# Fitting a helical minibinder to a DUF3168 surface

The site on this DUF3168 domain-containing protein from Enterobacteriaceae mixes greasy side chains with charged and polar ones across helix, strand and loop. Covering such a surface displaces water, so a binder must bury hydrocarbon without stranding groups that need hydrogen bonds.

Target sequence: MTPPMADRVRSMLVSAGLTTAFTCQSFFWDDSGNKSEAFMVFKPAGGGILRQDEGGTYMVQLDVISAINEDRKANTAAMSIIDYVQANPIADPCIGYIESYGMPQPMLTAEGRAVFSLRFRCVYGE

Starting minibinder, 91 residues: SELERLRAIEAKYLQQIADVKAAQAKLDARASQLEQAIANSSSGKERARLQKELNAVLAVYWKDTGYYLMKQRDLKRTKRAIRREEKRLAQ

Predicted complex (target, then binder):
Amino acid sequence: MTPPMADRVRSMLVSAGLTTAFTCQSFFWDDSGNKSEAFMVFKPAGGGILRQDEGGTYMVQLDVISAINEDRKANTAAMSIIDYVQANPIADPCIGYIESYGMPQPMLTAEGRAVFSLRFRCVYGE
Amino acid sequence: SELERLRAIEAKYLQQIADVKAAQAKLDARASQLEQAIANSSSGKERARLQKELNAVLAVYWKDTGYYLMKQRDLKRTKRAIRREEKRLAQ
Repeated sequence: MTPPMADRVRSMLVSAGLTTAFTCQSFFWDDSGNKSEAFMVFKPAGGGILRQDEGGTYMVQLDVISAINEDRKANTAAMSIIDYVQANPIADPCIGYIESYGMPQPMLTAEGRAVFSLRFRCVYGE
Repeated sequence: SELERLRAIEAKYLQQIADVKAAQAKLDARASQLEQAIANSSSGKERARLQKELNAVLAVYWKDTGYYLMKQRDLKRTKRAIRREEKRLAQ
């Protein structure tokens, strides 16, 4: 069984120790309401999912969501992930080639959590 | 020579990447100072002012991250062109 690319990216970052302070979730952010909990939400980005077990280009979005009043911690985690991906573009054969792309833009939720949206282009099957 | 031109471009991109990383390091240090000031503040109004300043610092940090990623792509492209030219000259 071949997991979706978003889950392969999640597994790579978990294995690299880059997610330890964050609750990792797939597809949708499920906010517990706990103000001290921070999240990382992995989801497909654009283009839809056509043939996850075949070669192709797959877009993944990662939302790094701060605990209340912990904006810098989330910023640091997000940048550490970008640095890791840029240094290790072929570190995981289940992903293939991965790179960060786009211009990340932070935003705030209504309750004041910082959200850092990271985008990855993954090329599998080469 | 074409190789000399390409290596000059490579050096420029490497310097631009180093400069933006240094700028980000300064922004992170400022963010750390603001976090400490917020933690030490006894005034809700002063904490709100400091939080607004922290958000502004982090916004500039992420603008610099976009620049960094763009320059890394430019550098990779230039390095590929250098390898191609070196191969051509060694034929």

All structures and binding outcomes here are computed predictions, with no assay behind them. A script chooses the replacements, and each mutant is compared with the incumbent, the best design so far.

## 1. Trp62Leu

Is the Trp62Leu mutant expected to keep, gain or lose binding?

Result: Likely to gain a great deal. On the binder's second helix, Trp62 hydrogen-bonds to target Asn75 and nestles among hydrophobic residues, including target Ile82, Pro104 and Phe116. Leucine makes no lasting contact, but the binder shifts: its Gln24 meets target Met79, and its Ser32 and Tyr61 form hydrogen bonds with target Arg72. The bulky tryptophan may have obstructed a better overall fit. This mutant becomes the incumbent.

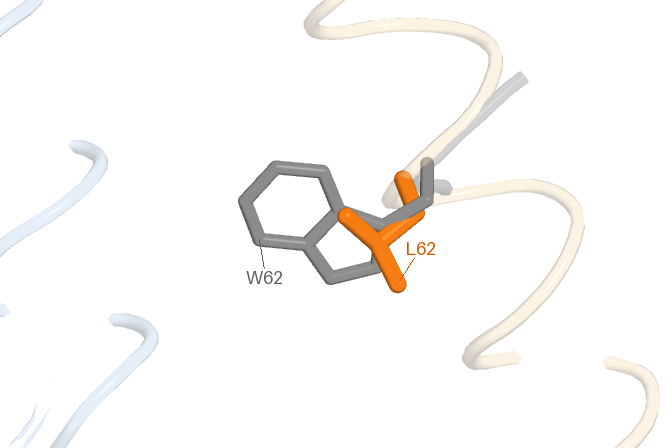
Trp62Leu, with the old binder laid onto the new pose, the old side chain gray and the new orange; target residues, blue in close-ups, are too distant to appear. In every panel, a dashed line is a polar contact in that particular model; the text goes by what most predictions agree on, which may be fewer bonds.

## 2. Tyr68Met

What is the verdict on Tyr68Met?

Result: Predicted to be highly detrimental. Tyr68, on the binder's second helix, lies against target Met79, Ile82 and Asp83, hydrogen-bonding to Asp83 and the target backbone. Methionine has neither ring nor hydroxyl, and the mutant cannot be placed reliably.

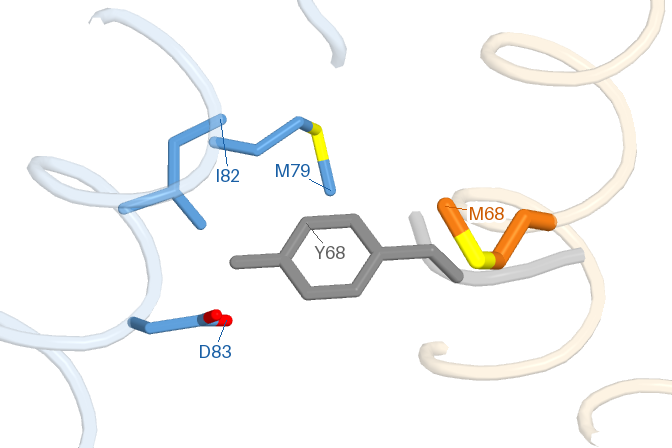
Tyr68Met beside target Met79, Ile82 and Asp83.

## 3. Lys21Ala

True or false: Lys21Ala would cost the binder some binding.

Result: True, a large loss is predicted. Lys21, on the binder's first helix, forms a salt bridge with target Asp83. Alanine cannot, and no dependable complex emerges, suggesting that this charge pair is an anchor.

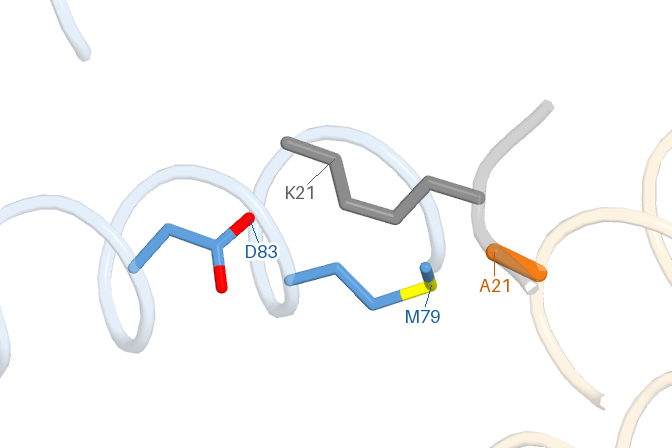
Lys21Ala with target Met79 and Asp83.

## 4. Leu58Glu/Tyr68Gln/Lys79Met

Would Leu58Glu/Tyr68Gln/Lys79Met be a gain or a loss?

Result: A large predicted loss, with the binding geometry uncertain. On the binder's second helix, Leu58 only grazes target Arg72, as Lys79 does target Gln86. Removing the well-connected binder Tyr68 is the natural suspect, though this mutant cannot separate the replacements.

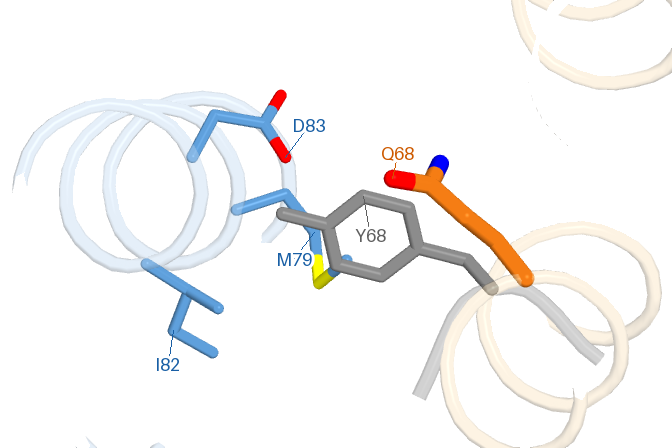
Tyr68Gln near target Met79, Ile82 and Asp83.

## 5. Leu69Lys

Does Leu69Lys give tighter, looser or the same binding?

Result: Much looser, as modelled. Leu69, on the binder's second helix, rests on target Met103. Lysine keeps that contact and adds a hydrogen bond to the backbone of target Pro104. However, the binder moves, and its Tyr61 and Thr65 lose interactions around target Arg72 and Asn75. A charge probably suits this greasy patch poorly.

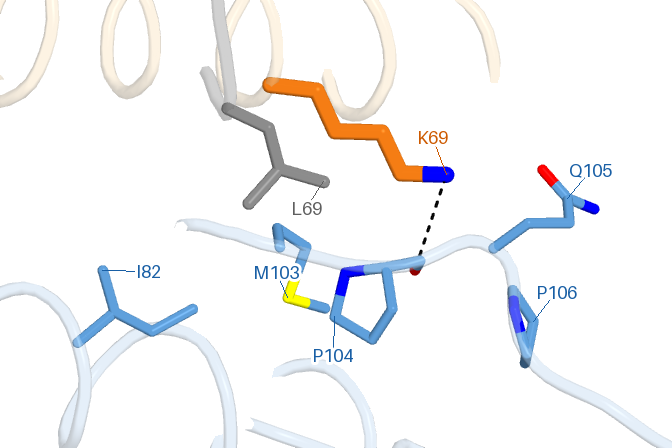
Leu69Lys with target Ile82, Met103, Pro104 and Pro106.

## 6. Asp28Gly

Should we expect Asp28Gly to keep, gain or lose binding?

Result: Likely to lose heavily. Binder Asp28 pairs with the positive charge of target Arg72. Glycine removes that salt bridge and may also loosen the first helix; the mutant has no convincing placement.

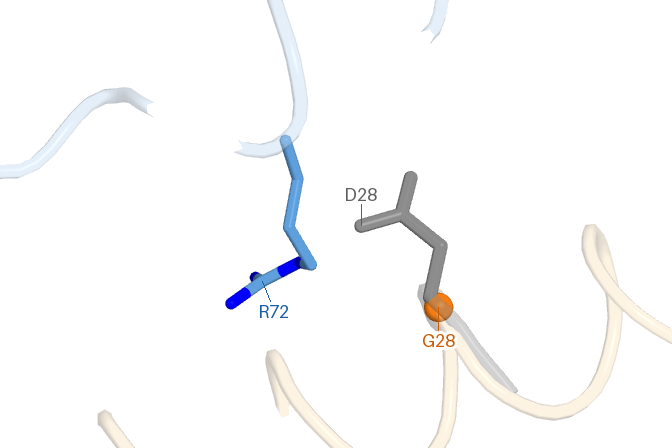
Asp28Gly laid onto the earlier design's pose, with target Arg72.

## 7. Thr65Asn/Lys76Leu/Arg84Glu

How does Thr65Asn/Lys76Leu/Arg84Glu fare?

Result: Strongly detrimental in the prediction. Along the binder's second helix, Asn65 preserves the hydrogen bond to target Asn75, and position 84 still makes no stable contact. Binder Leu76 stays against target Glu99 but cannot reproduce lysine's bond to the backbone of target Ser100. Binder Tyr61 and Tyr68 also lose contacts, and no single replacement can be blamed.

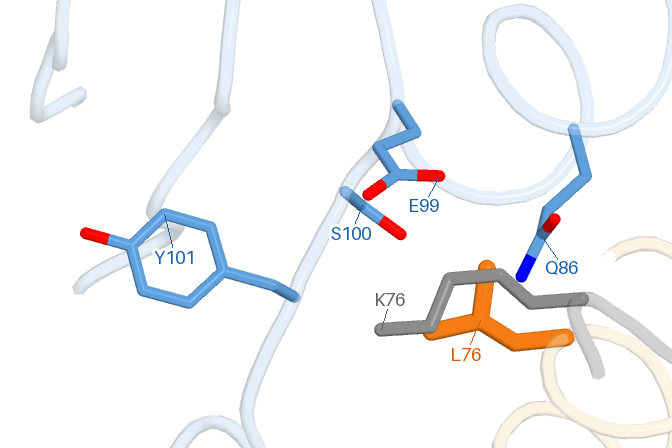
Lys76Leu among target Gln86, Glu99, Ser100 and Tyr101.

## 8. Lys76Thr

True or false: Lys76Thr would weaken binding.

Result: False, it is predicted to gain binding. Threonine keeps lysine's contact with target Glu99 and its hydrogen bond to the backbone of target Ser100, while adding a bond to target Gln86. Its compact, hydroxyl-bearing side chain seems to suit this polar spot, although contacts elsewhere come and go. The incumbent now carries Trp62Leu/Lys76Thr.

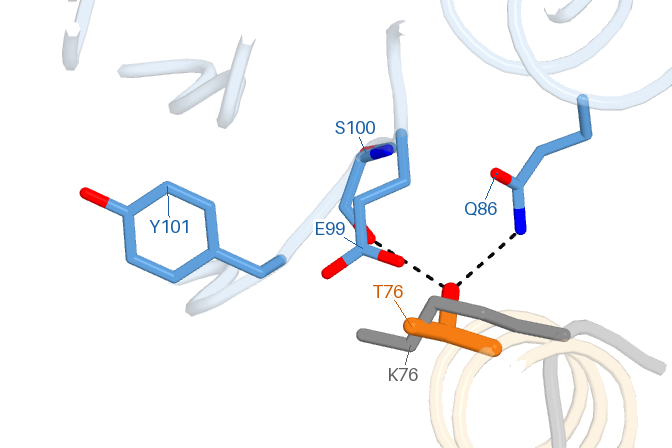
Lys76Thr among target Gln86, Glu99, Ser100 and Tyr101.

## 9. Ser32Leu/Leu58Gly/Lys79Leu

Is Ser32Leu/Leu58Gly/Lys79Leu a gain or a loss?

Result: A predicted loss. Ser32, on the binder's first helix, hydrogen-bonds to target Arg72, and binder Lys79 to the backbone of target Gln86. The leucines merely brush those partners, while glycine gives up a faint contact with target Arg72. Lost hydrogen bonds or a more flexible helix could be responsible.

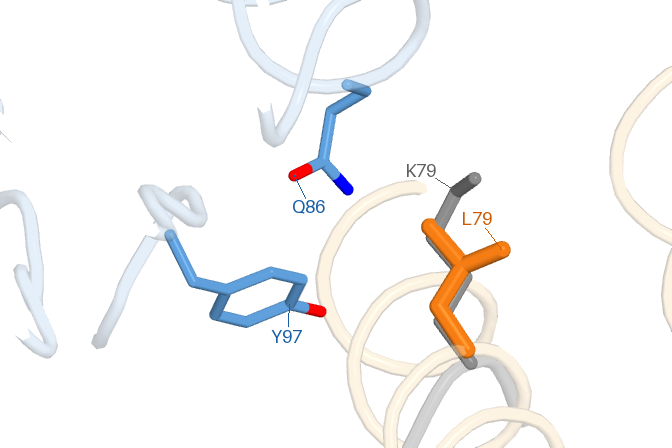
Lys79Leu near target Gln86 and Tyr97.

## 10. Tyr68Gln

Tighter, looser or the same with Tyr68Gln alone?

Result: Computed binding is much looser. Glutamine still touches target Met79, but loses tyrosine's hydrogen bonds and its packing against target Ile82 and Asp83. Polarity alone apparently cannot replace a broad ring tipped with a hydroxyl.

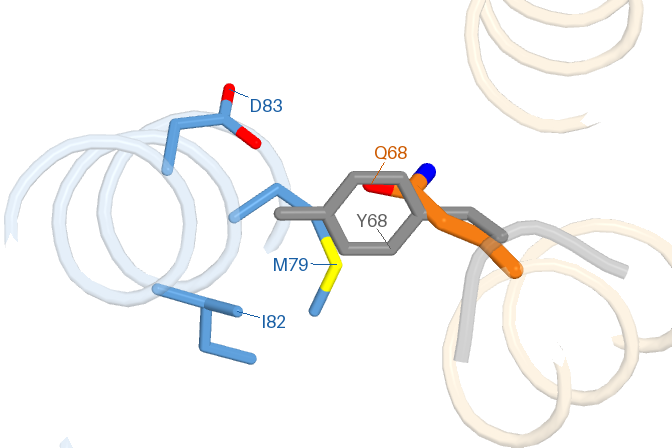
Tyr68Gln beside target Met79, Ile82 and Asp83.

## 11. Gln72Lys

Is Gln72Lys expected to keep, gain or lose binding?

Result: Likely to lose a great deal. Gln72, on the binder's second helix, leans on target Ile82 and hydrogen-bonds to target Asp83 and Gln86. Its amide both donates and accepts hydrogen bonds, whereas lysine's amine only donates, which may be why no trustworthy complex appears.

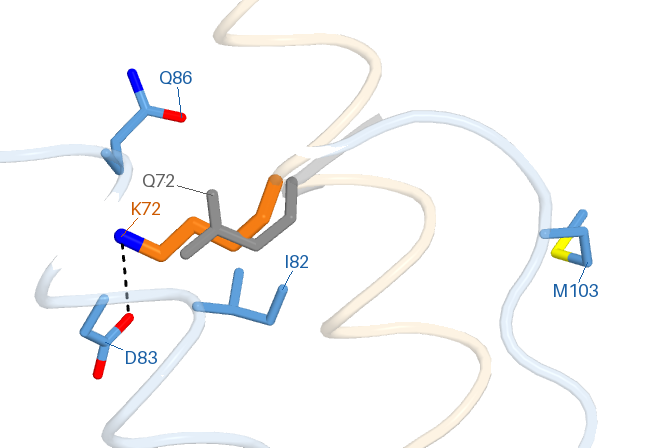
Gln72Lys with target Ile82, Asp83, Gln86 and Met103.

## 12. Gln72Tyr

What is the verdict on Gln72Tyr?

Result: Predicted to be very detrimental. Tyrosine spreads across target Ile82, Gln86 and Ser100 and hydrogen-bonds to that serine. Yet glutamine's bonds to target Asp83 and Gln86 vanish, as does the bond from binder Thr76 to the target backbone. Wider coverage seems a poor trade for that network.

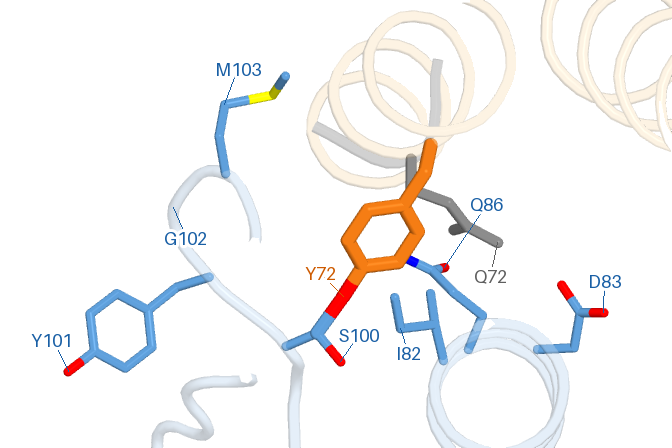
Gln72Tyr with target Ile82, Asp83, Gln86 and Ser100.

## 13. Lys21Arg/Leu69Phe/Lys79His

True or false: Lys21Arg/Leu69Phe/Lys79His would cost some binding.

Result: False, modelled binding improves. Binder Arg21 keeps the salt bridge to target Asp83 and lies against target Met79. Binder Phe69 extends beyond target Met103 to Ile82, Pro104 and Phe116, plausible company for an aromatic ring. Binder His79 gives up lysine's bond to the backbone of target Gln86. The credit cannot be divided here, and all three replacements join the incumbent.

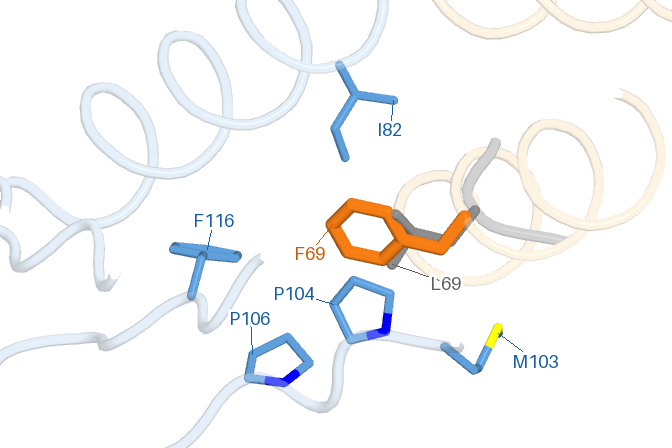
Leu69Phe among target Ile82, Met103, Pro104, Pro106 and Phe116.

## 14. Arg21Gly

Would Arg21Gly bring a gain or a loss?

Result: A large computed loss. Glycine reaches neither Met79 nor Asp83 on the target, and binder Tyr68 loses contacts too. As with alanine earlier, the missing positive charge is a likely cause.

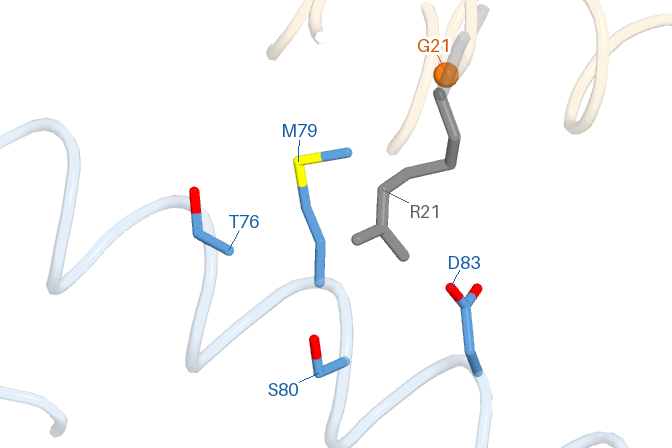
Arg21Gly opposite target Thr76, Met79, Ser80 and Asp83.

## 15. Thr76Leu

Does Thr76Leu leave binding tighter, looser or the same?

Result: Looser, by prediction. Leucine touches target Glu99 and Tyr101 but forfeits threonine's hydrogen bonds to target Gln86 and Ser100, and binder Phe69 loses contact with target Phe116. New interactions elsewhere apparently fail to compensate.

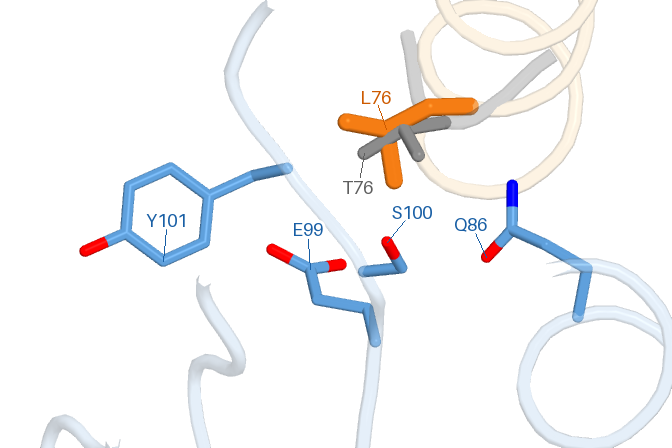
Thr76Leu among target Gln86, Glu99, Ser100 and Tyr101.

## 16. Glu35Lys/Gln72Tyr/Arg83Asp

Should Glu35Lys/Gln72Tyr/Arg83Asp keep, gain or lose binding?

Result: Expected to lose heavily, with no clear docking arrangement. Glu35, on the binder's first helix, forms a salt bridge with target Arg72, which lysine could repel. Arg83, on its second helix, rests against target Tyr97, perhaps beyond aspartate's reach. Since Gln72Tyr is already unfavorable alone, the effect of these charge reversals is unresolved.

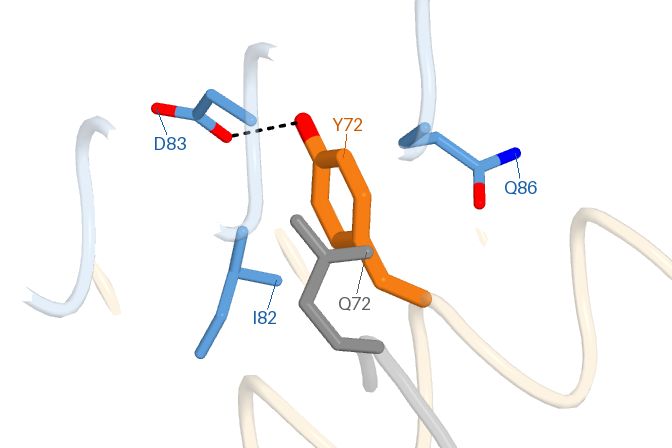
Gln72Tyr beside target Ile82, Asp83 and Gln86.

## 17. Glu35Arg/Gly66Ala/Arg83Ser

What is the verdict on Glu35Arg/Gly66Ala/Arg83Ser?

Result: Highly detrimental, as computed, and the binder's placement is uncertain. A positive charge again replaces an acidic partner of target Arg72. Alanine enlarges binder position 66, which skims target Met103, and serine shortens the side chain touching target Tyr97. Repulsion is a plausible cause but is not isolated.

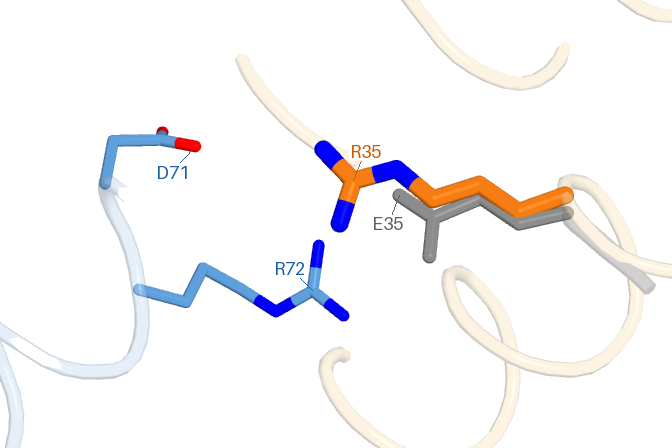
Glu35Arg near target Asp71 and Arg72.

## 18. Tyr68Lys

True or false: Tyr68Lys would reduce binding.

Result: True, predicted binding falls sharply. Lysine could in principle pair with target Asp83, but no reliable complex is found. The ring's fit against target Met79 and Ile82 probably matters alongside its hydrogen bonds.

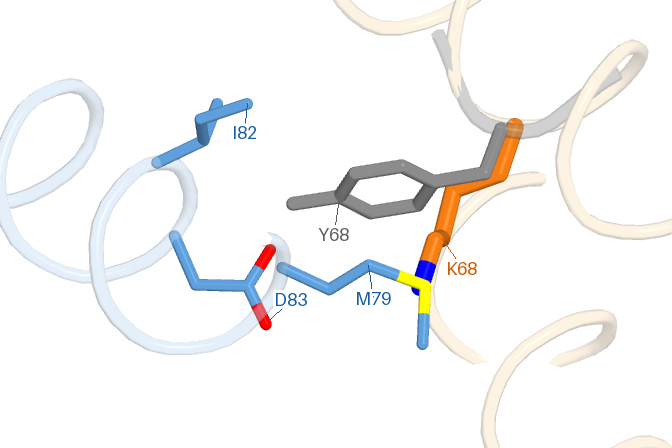
Tyr68Lys laid onto the earlier design's pose, with target Met79, Ile82 and Asp83.

## 19. Arg21Lys

Would Arg21Lys be a gain or a loss?

Result: Neither, as predicted binding is about the same. Lysine gives up contact with target Met79 but retains the salt bridge to target Asp83. Either positive residue seems to serve, suggesting that mutant 13 owes its gain to Leu69Phe, Lys79His or both. The incumbent keeps arginine.

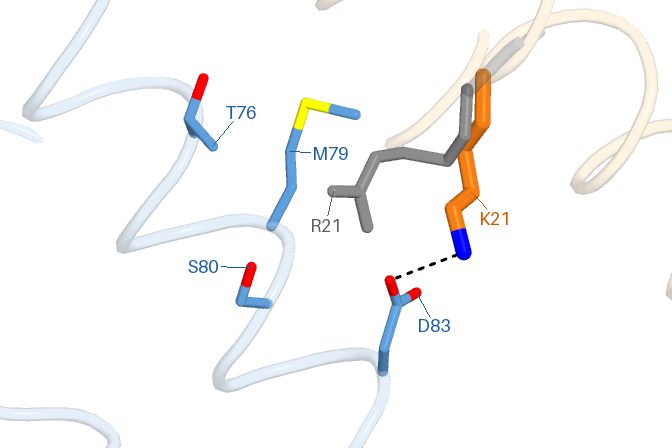
Arg21Lys opposite target Thr76, Met79, Ser80 and Asp83.

## What this target wants

The best design is mutant 13, which carries Lys21Arg/Trp62Leu/Leu69Phe/Lys76Thr/Lys79His and is predicted to bind far better than the start.

Final sequence: SELERLRAIEAKYLQQIADVRAAQAKLDARASQLEQAIANSSSGKERARLQKELNAVLAVYLKDTGYYFMKQRDLTRTHRAIRREEKRLAQ

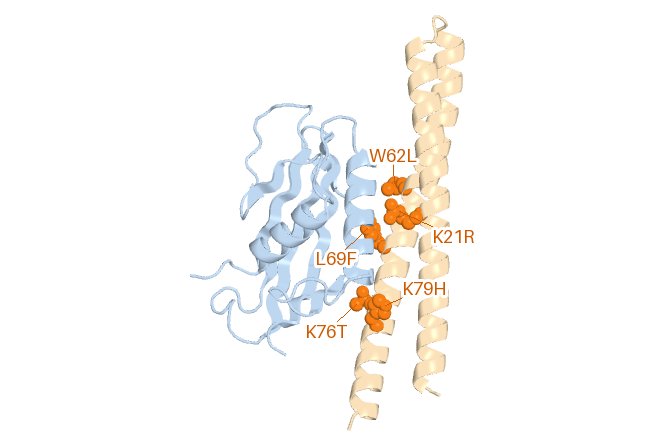
The final complex, with the target pale blue, the binder pale orange and side chains that differ from the start as orange spheres.

On the binder's first helix, the predictions favor complementary charges: arginine or lysine at 21 for target Asp83, and aspartate at 28 for target Arg72. Binder Ser32 and Glu35 also engage that arginine, though they are only replaced in combinations.

On the second helix, they favor tyrosine at 68 against target Met79, Ile82 and Asp83, glutamine at 72 linking target Asp83 and Gln86, and threonine at 76 linking target Gln86 and Ser100. Binder position 69 suits a hydrophobic side chain, possibly phenylalanine above leucine, while 62 does better with leucine than tryptophan.

The predictions argue against removing the salt bridges, putting lysine into the greasy patch, or trading the hydrogen bonds at binder positions 68, 72 and 76 for hydrophobic surface. Extra contact from one side chain seems to help only when the rest of the interface still fits.